The target is a pentapeptide repeat-containing protein, or possibly one domain of it, from an unclassified Mesorhizobium. The binder is a nanobody, numbered here sequentially along its chain rather than by an antibody scheme.

Target sequence: MRAREIQRSNFQGANLTNVDFTKAELGRAQFHDADISGSRFSFANLARADFRGATFTAPIDFDRAFFFLTRIEGVDLSNSAGLSQWQLNMACGDARTELPSGLTRPEDWPCQFQQE

Starting nanobody: QVQLVESGGGLVQAGGSLRLSCAASGYSFSDYDVGWFRQAPGKEREGVAAMSPSGRKILYADSVKGRFTISRDKGKNTVYLQMDSLKPEDTATYYCAAHEASGTTPGKFHWGQGTQVTVSS

In silico complex, binder last:
């Protein structure tokens, strides 16, 4: 299945193990309670996507995925592949978010989503 | 549909400056995330700068931090990229993009058609 042709915004509770989301348009996608173990998001648009409550017991590939305001509060990313500091700097995590070694928690976490 | 048109590209000597503009037509993007991306020949499109609707979140790629500035003029429905101290490695097609910050439809960038920036040594 070519995942980048999927343009759904709600994947809550879905089994998405080992899915290839390379270059997929997943802006505002909801992954609450989804199992995304082993999936690839390389170069995917994940702007404002919500990974809170997602399950991943196998490595997730986020290489160069676009993380602008992506919700990762409480998410354990320590076993993720391809994450860069630039991606974390644009994302929204919190004190519970776990990071791969070599990356630092941005000081502007948690984000405020209220518009002025 | 939002239509985005970039302008301001061109040929410039290393160390020079350019200001790119991206005008949205037929629709206000005041509630949109906006950004600039670039694509050099043989490479994947990469993010350069992004800005939330309020301007509270502004991010730059490390390769351009301190040299490029994203801004917007909501009255003119336009987003800008001021590019200073340009280097040959900044040569690329530059695309503006806009993404609705909220909504029930699948989130998808609206892309401009691109403007070429060539930096000669």

The site consisted mostly of loops. At the start, the nanobody's CDR3 lay across target residues Arg8, Glu25, Gly27 and Arg28, while CDR1 met the target's Arg48 and Phe68. CDR2 reached from Phe68 to a helix bearing Trp86, Asn89 and Met90, and to the terminal Glu116. Framework residues touched the target's Lys23, Phe43 and Phe66.

Every structure and binding outcome here was computed, not measured. Each trial made substitutions in the best design so far, called the template, and was compared with it.

## Trial 1: S52V/R56I

With S52V/R56I in CDR2, the binder was predicted to grip the target more loosely than the template, which stayed in place. Val52 kept the serine's contact with target Phe68 and added Leu69 and Glu116, while Ile56 lost the arginine's faint touch on Glu116. Nearby, the binder's Lys57 lost its packing on Phe68 and its hydrogen bond to the target's Asn89 backbone. Hydrophobic side chains may suit this acidic chain end poorly, though neither substitution was tested alone.

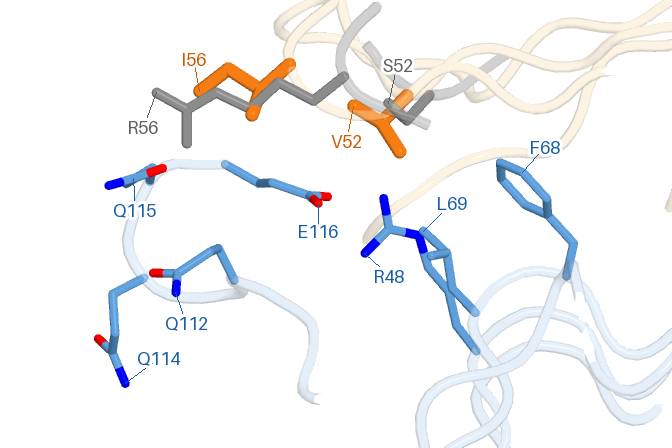
S52V/R56I near target Phe68, Leu69 and Glu116, with old side chains in gray, new ones in orange and target residues in blue. These views use one predicted model apiece and draw its polar contacts as dashes; the text counts only contacts that most of the models share.

## Trial 2: A101K/P106I

Incorporating A101K/P106I in CDR3 boosted predicted affinity, and the pair entered the template. Lys101 still packed on target Arg48, as the alanine had, but also reached Glu116 and hydrogen-bonded to its backbone. Pro106 had touched only the target's Arg8, whereas Ile106 spread over Ile6 through Ser9, Glu25 and Leu26. The binder's Thr104 also gained a backbone hydrogen bond to target Ser9. Either the longer reach or the better-seated loop could have accounted for the gain.

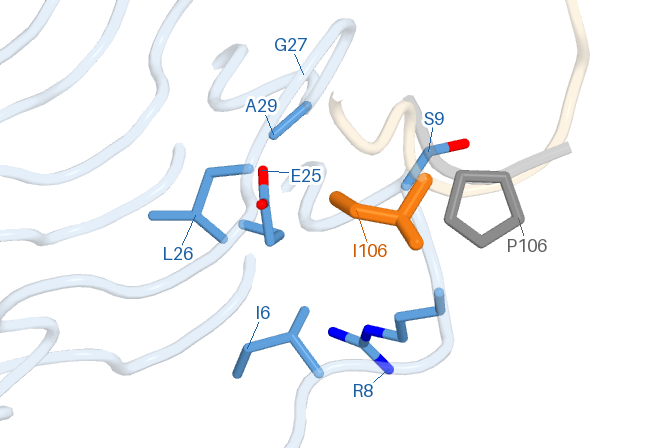
P106I beside target Ile6, Arg8, Ser9, Glu25 and Leu26.

## Trial 3: K101A/F109L

Given K101A/F109L, the model expected essentially unaltered binding, so the template was retained. Returning to Ala101 gave up the contacts with target Glu116. Leu109 packed on target Asn45 and Phe66 like the phenylalanine before it and added a backbone hydrogen bond to Glu25, while the binder's Ser102 gained one to Arg28. A loss at one position may have offset a gain at the other, or both may have mattered little.

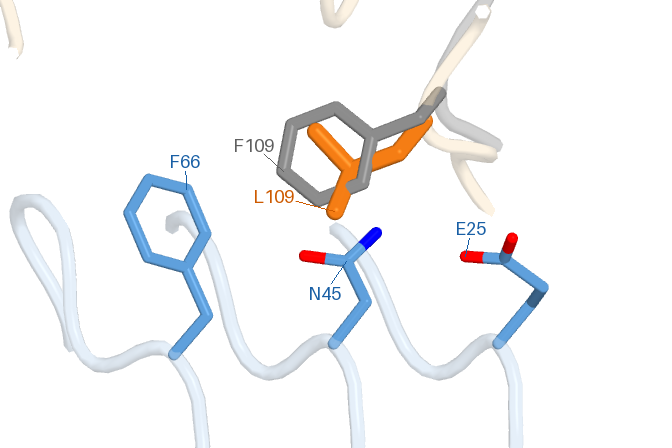
F109L with target Glu25, Asn45 and Phe66.

## Trial 4: F109M

Once F109M was made, the binder was predicted to hold the target more tightly, and this became the template. Met109 preserved the packing on target Asn45 and Phe66 and, like leucine, made a backbone hydrogen bond to Glu25. The binder's Ser102 and Ile106 gained backbone hydrogen bonds to Arg28 and Gln7, respectively, although Ile106 left Glu25. Replacing the rigid ring with a flexible chain plausibly let CDR3 settle against the target.

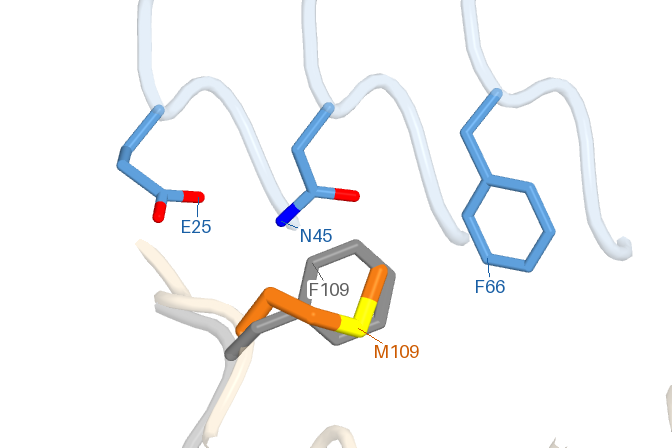
F109M with target Glu25, Asn45 and Phe66.

## Trial 5: G103A/T105V

Introducing G103A/T105V in CDR3 reduced predicted affinity, and the pair was dropped. Gly103 had made a backbone hydrogen bond to target Arg28, which Ala103 only grazed. Val105 kept the threonine's backbone bond to that arginine, but the binder's Ser102 lost its own. Losing glycine's flexibility or threonine's hydroxyl may have disturbed the loop's fit around Arg28.

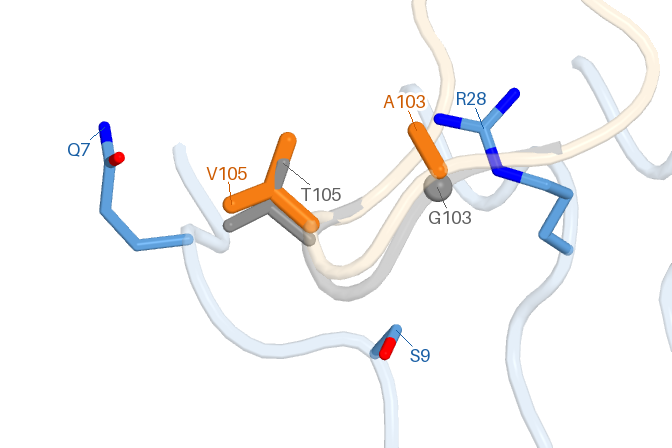
G103A/T105V near target Gln7, Ser9 and Arg28.

## Trial 6: S52D

With S52D, the model expected diminished binding, and serine stayed. By now, Ser52 both packed on target Phe68 and hydrogen-bonded to Glu116. Asp52 kept only the packing, and the binder's Ser54 and Arg56 lost contacts with Glu116 and Gln115, respectively. The new carboxylate probably repelled the target's acidic end.

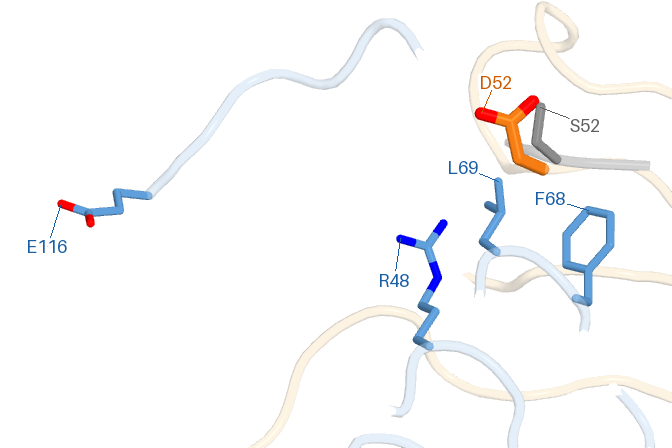
S52D near target Arg48, Phe68, Leu69 and Glu116.

## Trial 7: I106T

After I106T, the modelled grip was about as tight as the template's, so isoleucine remained. Ile106 had packed broadly on target Ile6 through Ser9, Leu26 and Ala29. Thr106 packed only on Leu26 but hydrogen-bonded to the backbone of Gln7, Arg8 and Ser9. Polar bonds apparently stood in for the lost packing.

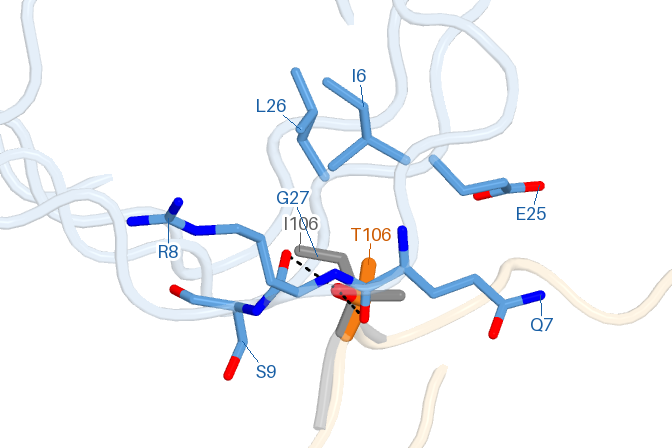
I106T beside target Ile6 through Ser9 and Leu26.

## Trial 8: D33S/K101R

Incorporating D33S/K101R sharply reduced predicted affinity, and neither was kept. In CDR1, Ser33 still touched target Phe68 but lost the aspartate's salt bridge to Arg48. Arg101 contacted target Glu116 yet placed its positive charge close to Arg48, where the lysine had packed. The binder's Lys57 also slipped off Phe68. Removing Arg48's acidic partner while crowding it with like charge was the likely problem, though the two effects were not separated.

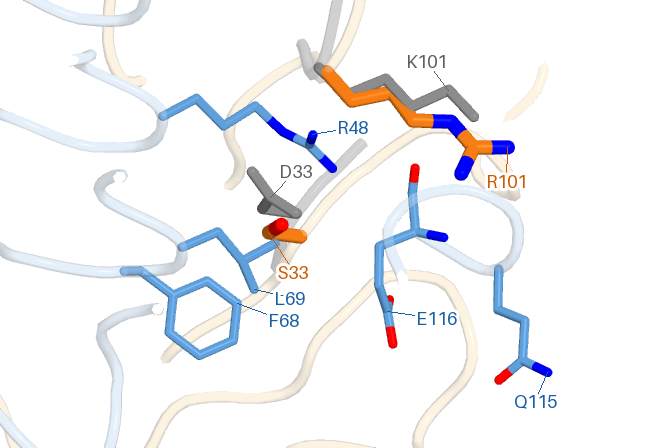
D33S/K101R near target Arg48, Phe68 and Glu116.

## Trial 9: D33E/L59E

Given D33E/L59E, the model expected improved binding, and both were carried forward. Glu33 kept the salt bridge to target Arg48 and the contact with Phe68, and its longer chain also packed on Arg48. In CDR2, Glu59 retained the leucine's contacts with target Asn89 and Met90 but left Trp86, which the binder's Ala61 now touched. The binder's Ser52 gained packing on Glu116, while Lys57 lost a hydrogen bond to the target's Ala91 backbone. Glu59 also sat near the like-charged target Asp108, so the contacts did not readily explain the gain.

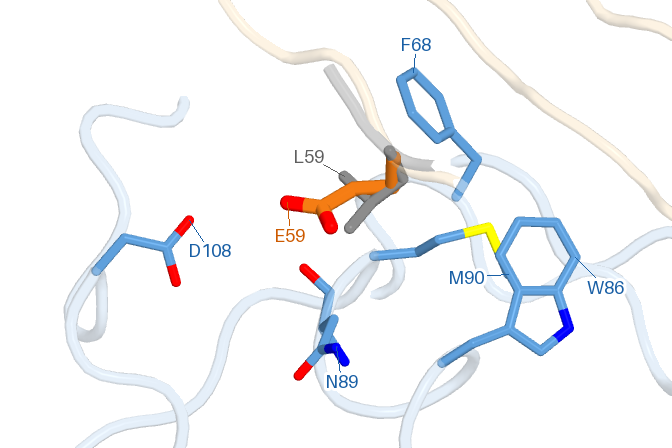
L59E with target Trp86, Asn89, Met90 and Asp108.

## Trial 10: E33D

With the reversion E33D, the binder was predicted to grip about as tightly as the template, which kept Glu33. Asp33 preserved the salt bridge to target Arg48 and the contact with Phe68. The extra packing on Arg48 disappeared, as did that of the binder's Ser52 on Glu116. Either acid seemed to serve, which pointed to L59E as the main source of the previous gain.

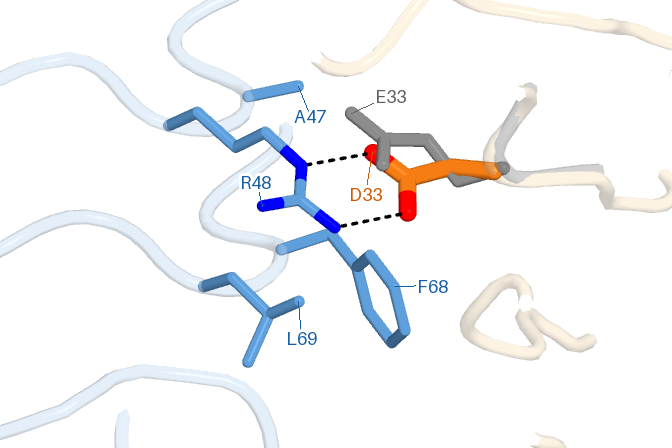
E33D near target Ala47, Arg48 and Phe68.

## Trial 11: I106K

Introducing I106K did not appreciably alter predicted affinity, and it was set aside. Lys106 traded the isoleucine's broad packing for a hydrogen bond to target Gln7 and packing on Gln7 and Glu25. As with threonine, a large hydrophobic footprint appeared dispensable here.

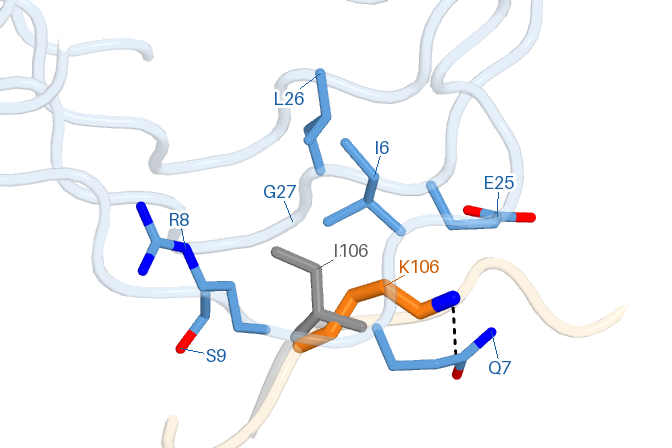
I106K beside target Gln7, Glu25 and Leu26.

## Trial 12: E33W

For E33W, the model expected greatly diminished binding, so the glutamate stayed. Trp33 packed on target Ala47, Phe66 and Phe68 but could not form the salt bridge to Arg48. The binder's Lys101 swapped its packing on Arg48 for a backbone hydrogen bond, and His99 gained a contact with Arg28, while Ala50 and Ser52 lost packing on Phe66 and Glu116, respectively. Bulk may have contributed, but both trials that removed this acid fared much worse, suggesting that the charge mattered.

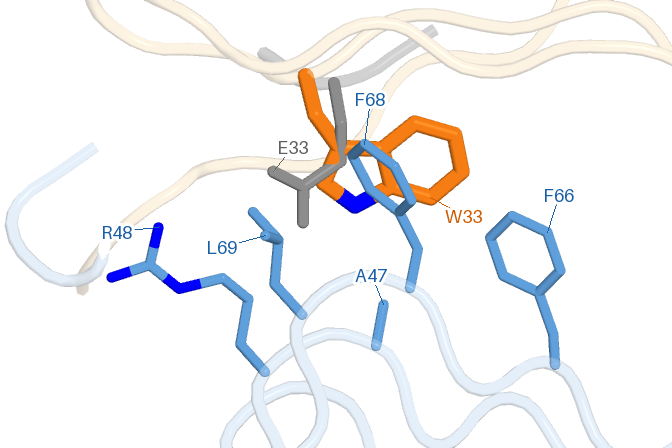
E33W among target Ala47, Arg48, Phe66 and Phe68.

## Trial 13: A50L

Once A50L was made in CDR2, the predicted grip roughly matched the template's, and alanine was retained. Leu50 extended the alanine's packing on target Phe66 and Phe68 to Trp86 and Met90. The binder's Lys57 and Glu59 picked up Cys111 and Trp86, respectively, while Ser52 lost packing on Glu116. Leucine suited this hydrophobic patch chemically, and the contacts did not explain why it brought no gain.

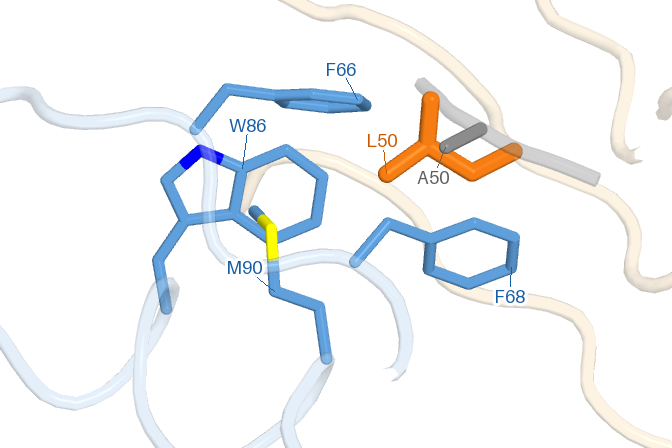
A50L with target Phe66, Phe68, Trp86 and Met90.

## Trial 14: S54K

Incorporating S54K in CDR2 left predicted affinity about the same, and the template stood. Ser54 had hydrogen-bonded to target Glu116. Lys54 instead packed on it and made a backbone hydrogen bond, and the binder's Arg56 gained similar contacts. The lysine formed no salt bridge, so one way of holding the target's end seemingly replaced another.

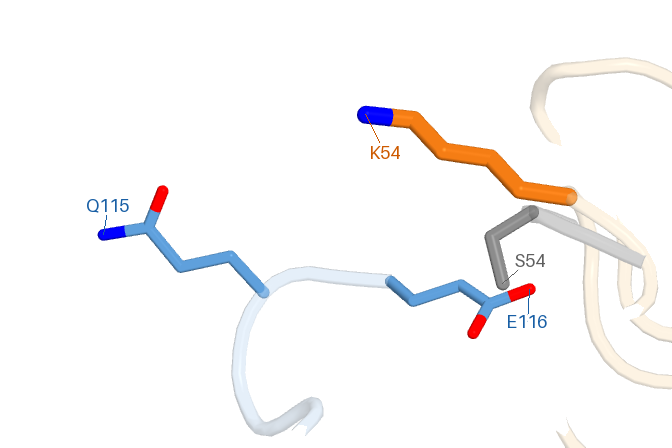
S54K beside target Gln115 and Glu116.

## Trial 15: S54R/G107L

Given S54R/G107L, the model expected much weaker binding, and both were discarded. Arg54 engaged target Glu116 much as the lysine had. In CDR3, Leu107 packed on target Arg28 but lost the glycine's backbone-to-backbone hydrogen bond with Gly27. The binder's Thr104 and Ile106 also lost their bonds to Ser9 and Gln7, respectively. G107L was not tested alone but was the likelier cause, since a bulky side chain could pry apart closely paired backbones.

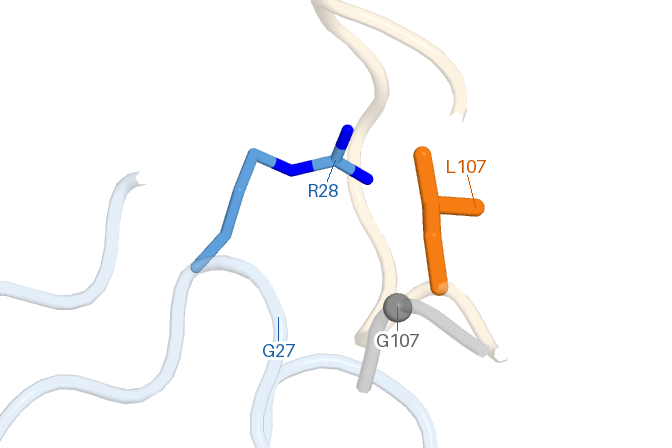
G107L against target Gly27 and Arg28.

## Trial 16: G103K

With G103K, the binder was predicted to hold on about as tightly as the template, so glycine remained. Lys103 kept the backbone hydrogen bond to target Arg28 and added packing on it, while the binder's Ile106 gained a backbone bond to the same residue. Glycine therefore seemed unnecessary here, leaving trial 5's loss to something particular to alanine, to T105V or to their combination.

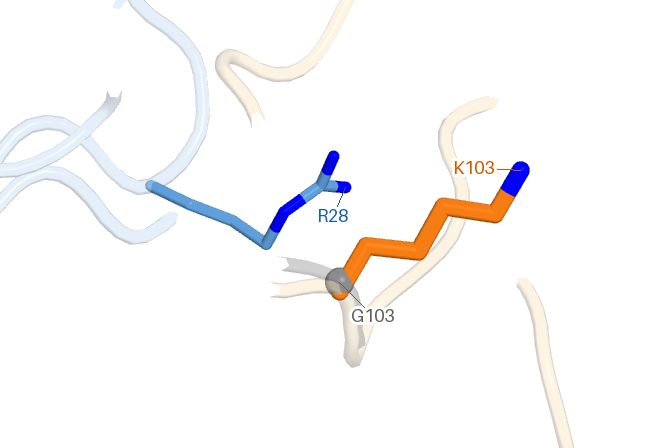
G103K beside target Arg28.

## Trial 17: I106S

Introducing I106S had little effect on predicted affinity, and it was not adopted. Ser106 shed most of the isoleucine's packing but touched target Ser9 and hydrogen-bonded to the Gln7 backbone. The binder's Gly107 gained a backbone bond to target Asn45. Every tolerated replacement for Ile106 bonded to Gln7, hinting that this link mattered more than side-chain size.

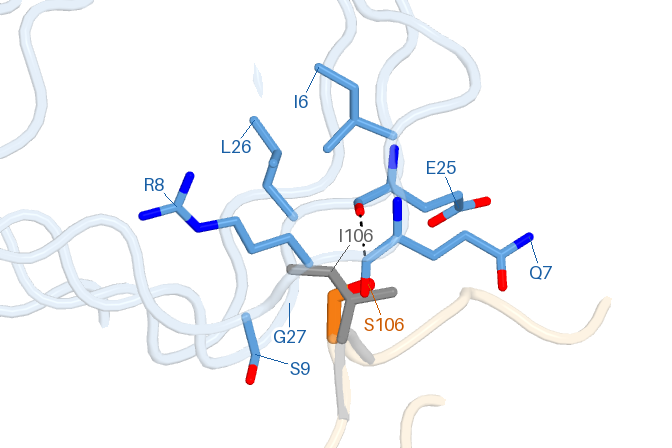
I106S beside target Gln7, Arg8 and Ser9.

## What the target wants

The best design was the template from trial 9, carrying D33E/L59E/A101K/P106I/F109M. Its predicted binding was far better than the starting nanobody's, and its interface was modelled with confidence.

Final nanobody: QVQLVESGGGLVQAGGSLRLSCAASGYSFSDYEVGWFRQAPGKEREGVAAMSPSGRKIEYADSVKGRFTISRDKGKNTVYLQMDSLKPEDTATYYCAAHEKSGTTIGKMHWGQGTQVTVSS

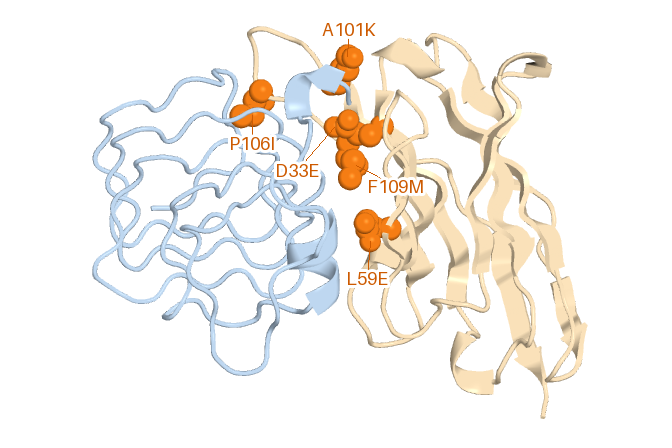
The final complex, with the target in pale blue, the binder in pale orange and side chains that differ from the start as orange spheres.

The predictions favored an acid at binder position 33, either aspartate or glutamate, paired with target Arg48. They also favored a CDR3 whose backbone lay close against target Gln7, Ser9, Glu25, Gly27 and Arg28. In that loop, methionine was preferred to phenylalanine at 109, and Gly107 and Thr105 looked safest left alone. Lys101 belonged to the best design, though its own contribution was never isolated. Position 106 accepted isoleucine, threonine, lysine or serine, and 103 accepted lysine.

In CDR2, the models favored a small, neutral serine at 52 beside target Phe68 and Glu116, and apparently glutamate at 59 against Asn89 and Met90. Larger side chains at 50 and 54 added contacts without a predicted benefit. Binder Lys57 and Glu44 formed salt bridges with target Asp108 and Lys23, respectively, and Phe37 packed on Phe66, but none of these was varied.

The predictions argued most strongly against removing Arg48's acidic partner, and also against aspartate at 52. With less certainty, because they came in pairs, they disfavored bulk at 107, arginine at 101 and hydrophobic replacements at 52 and 56.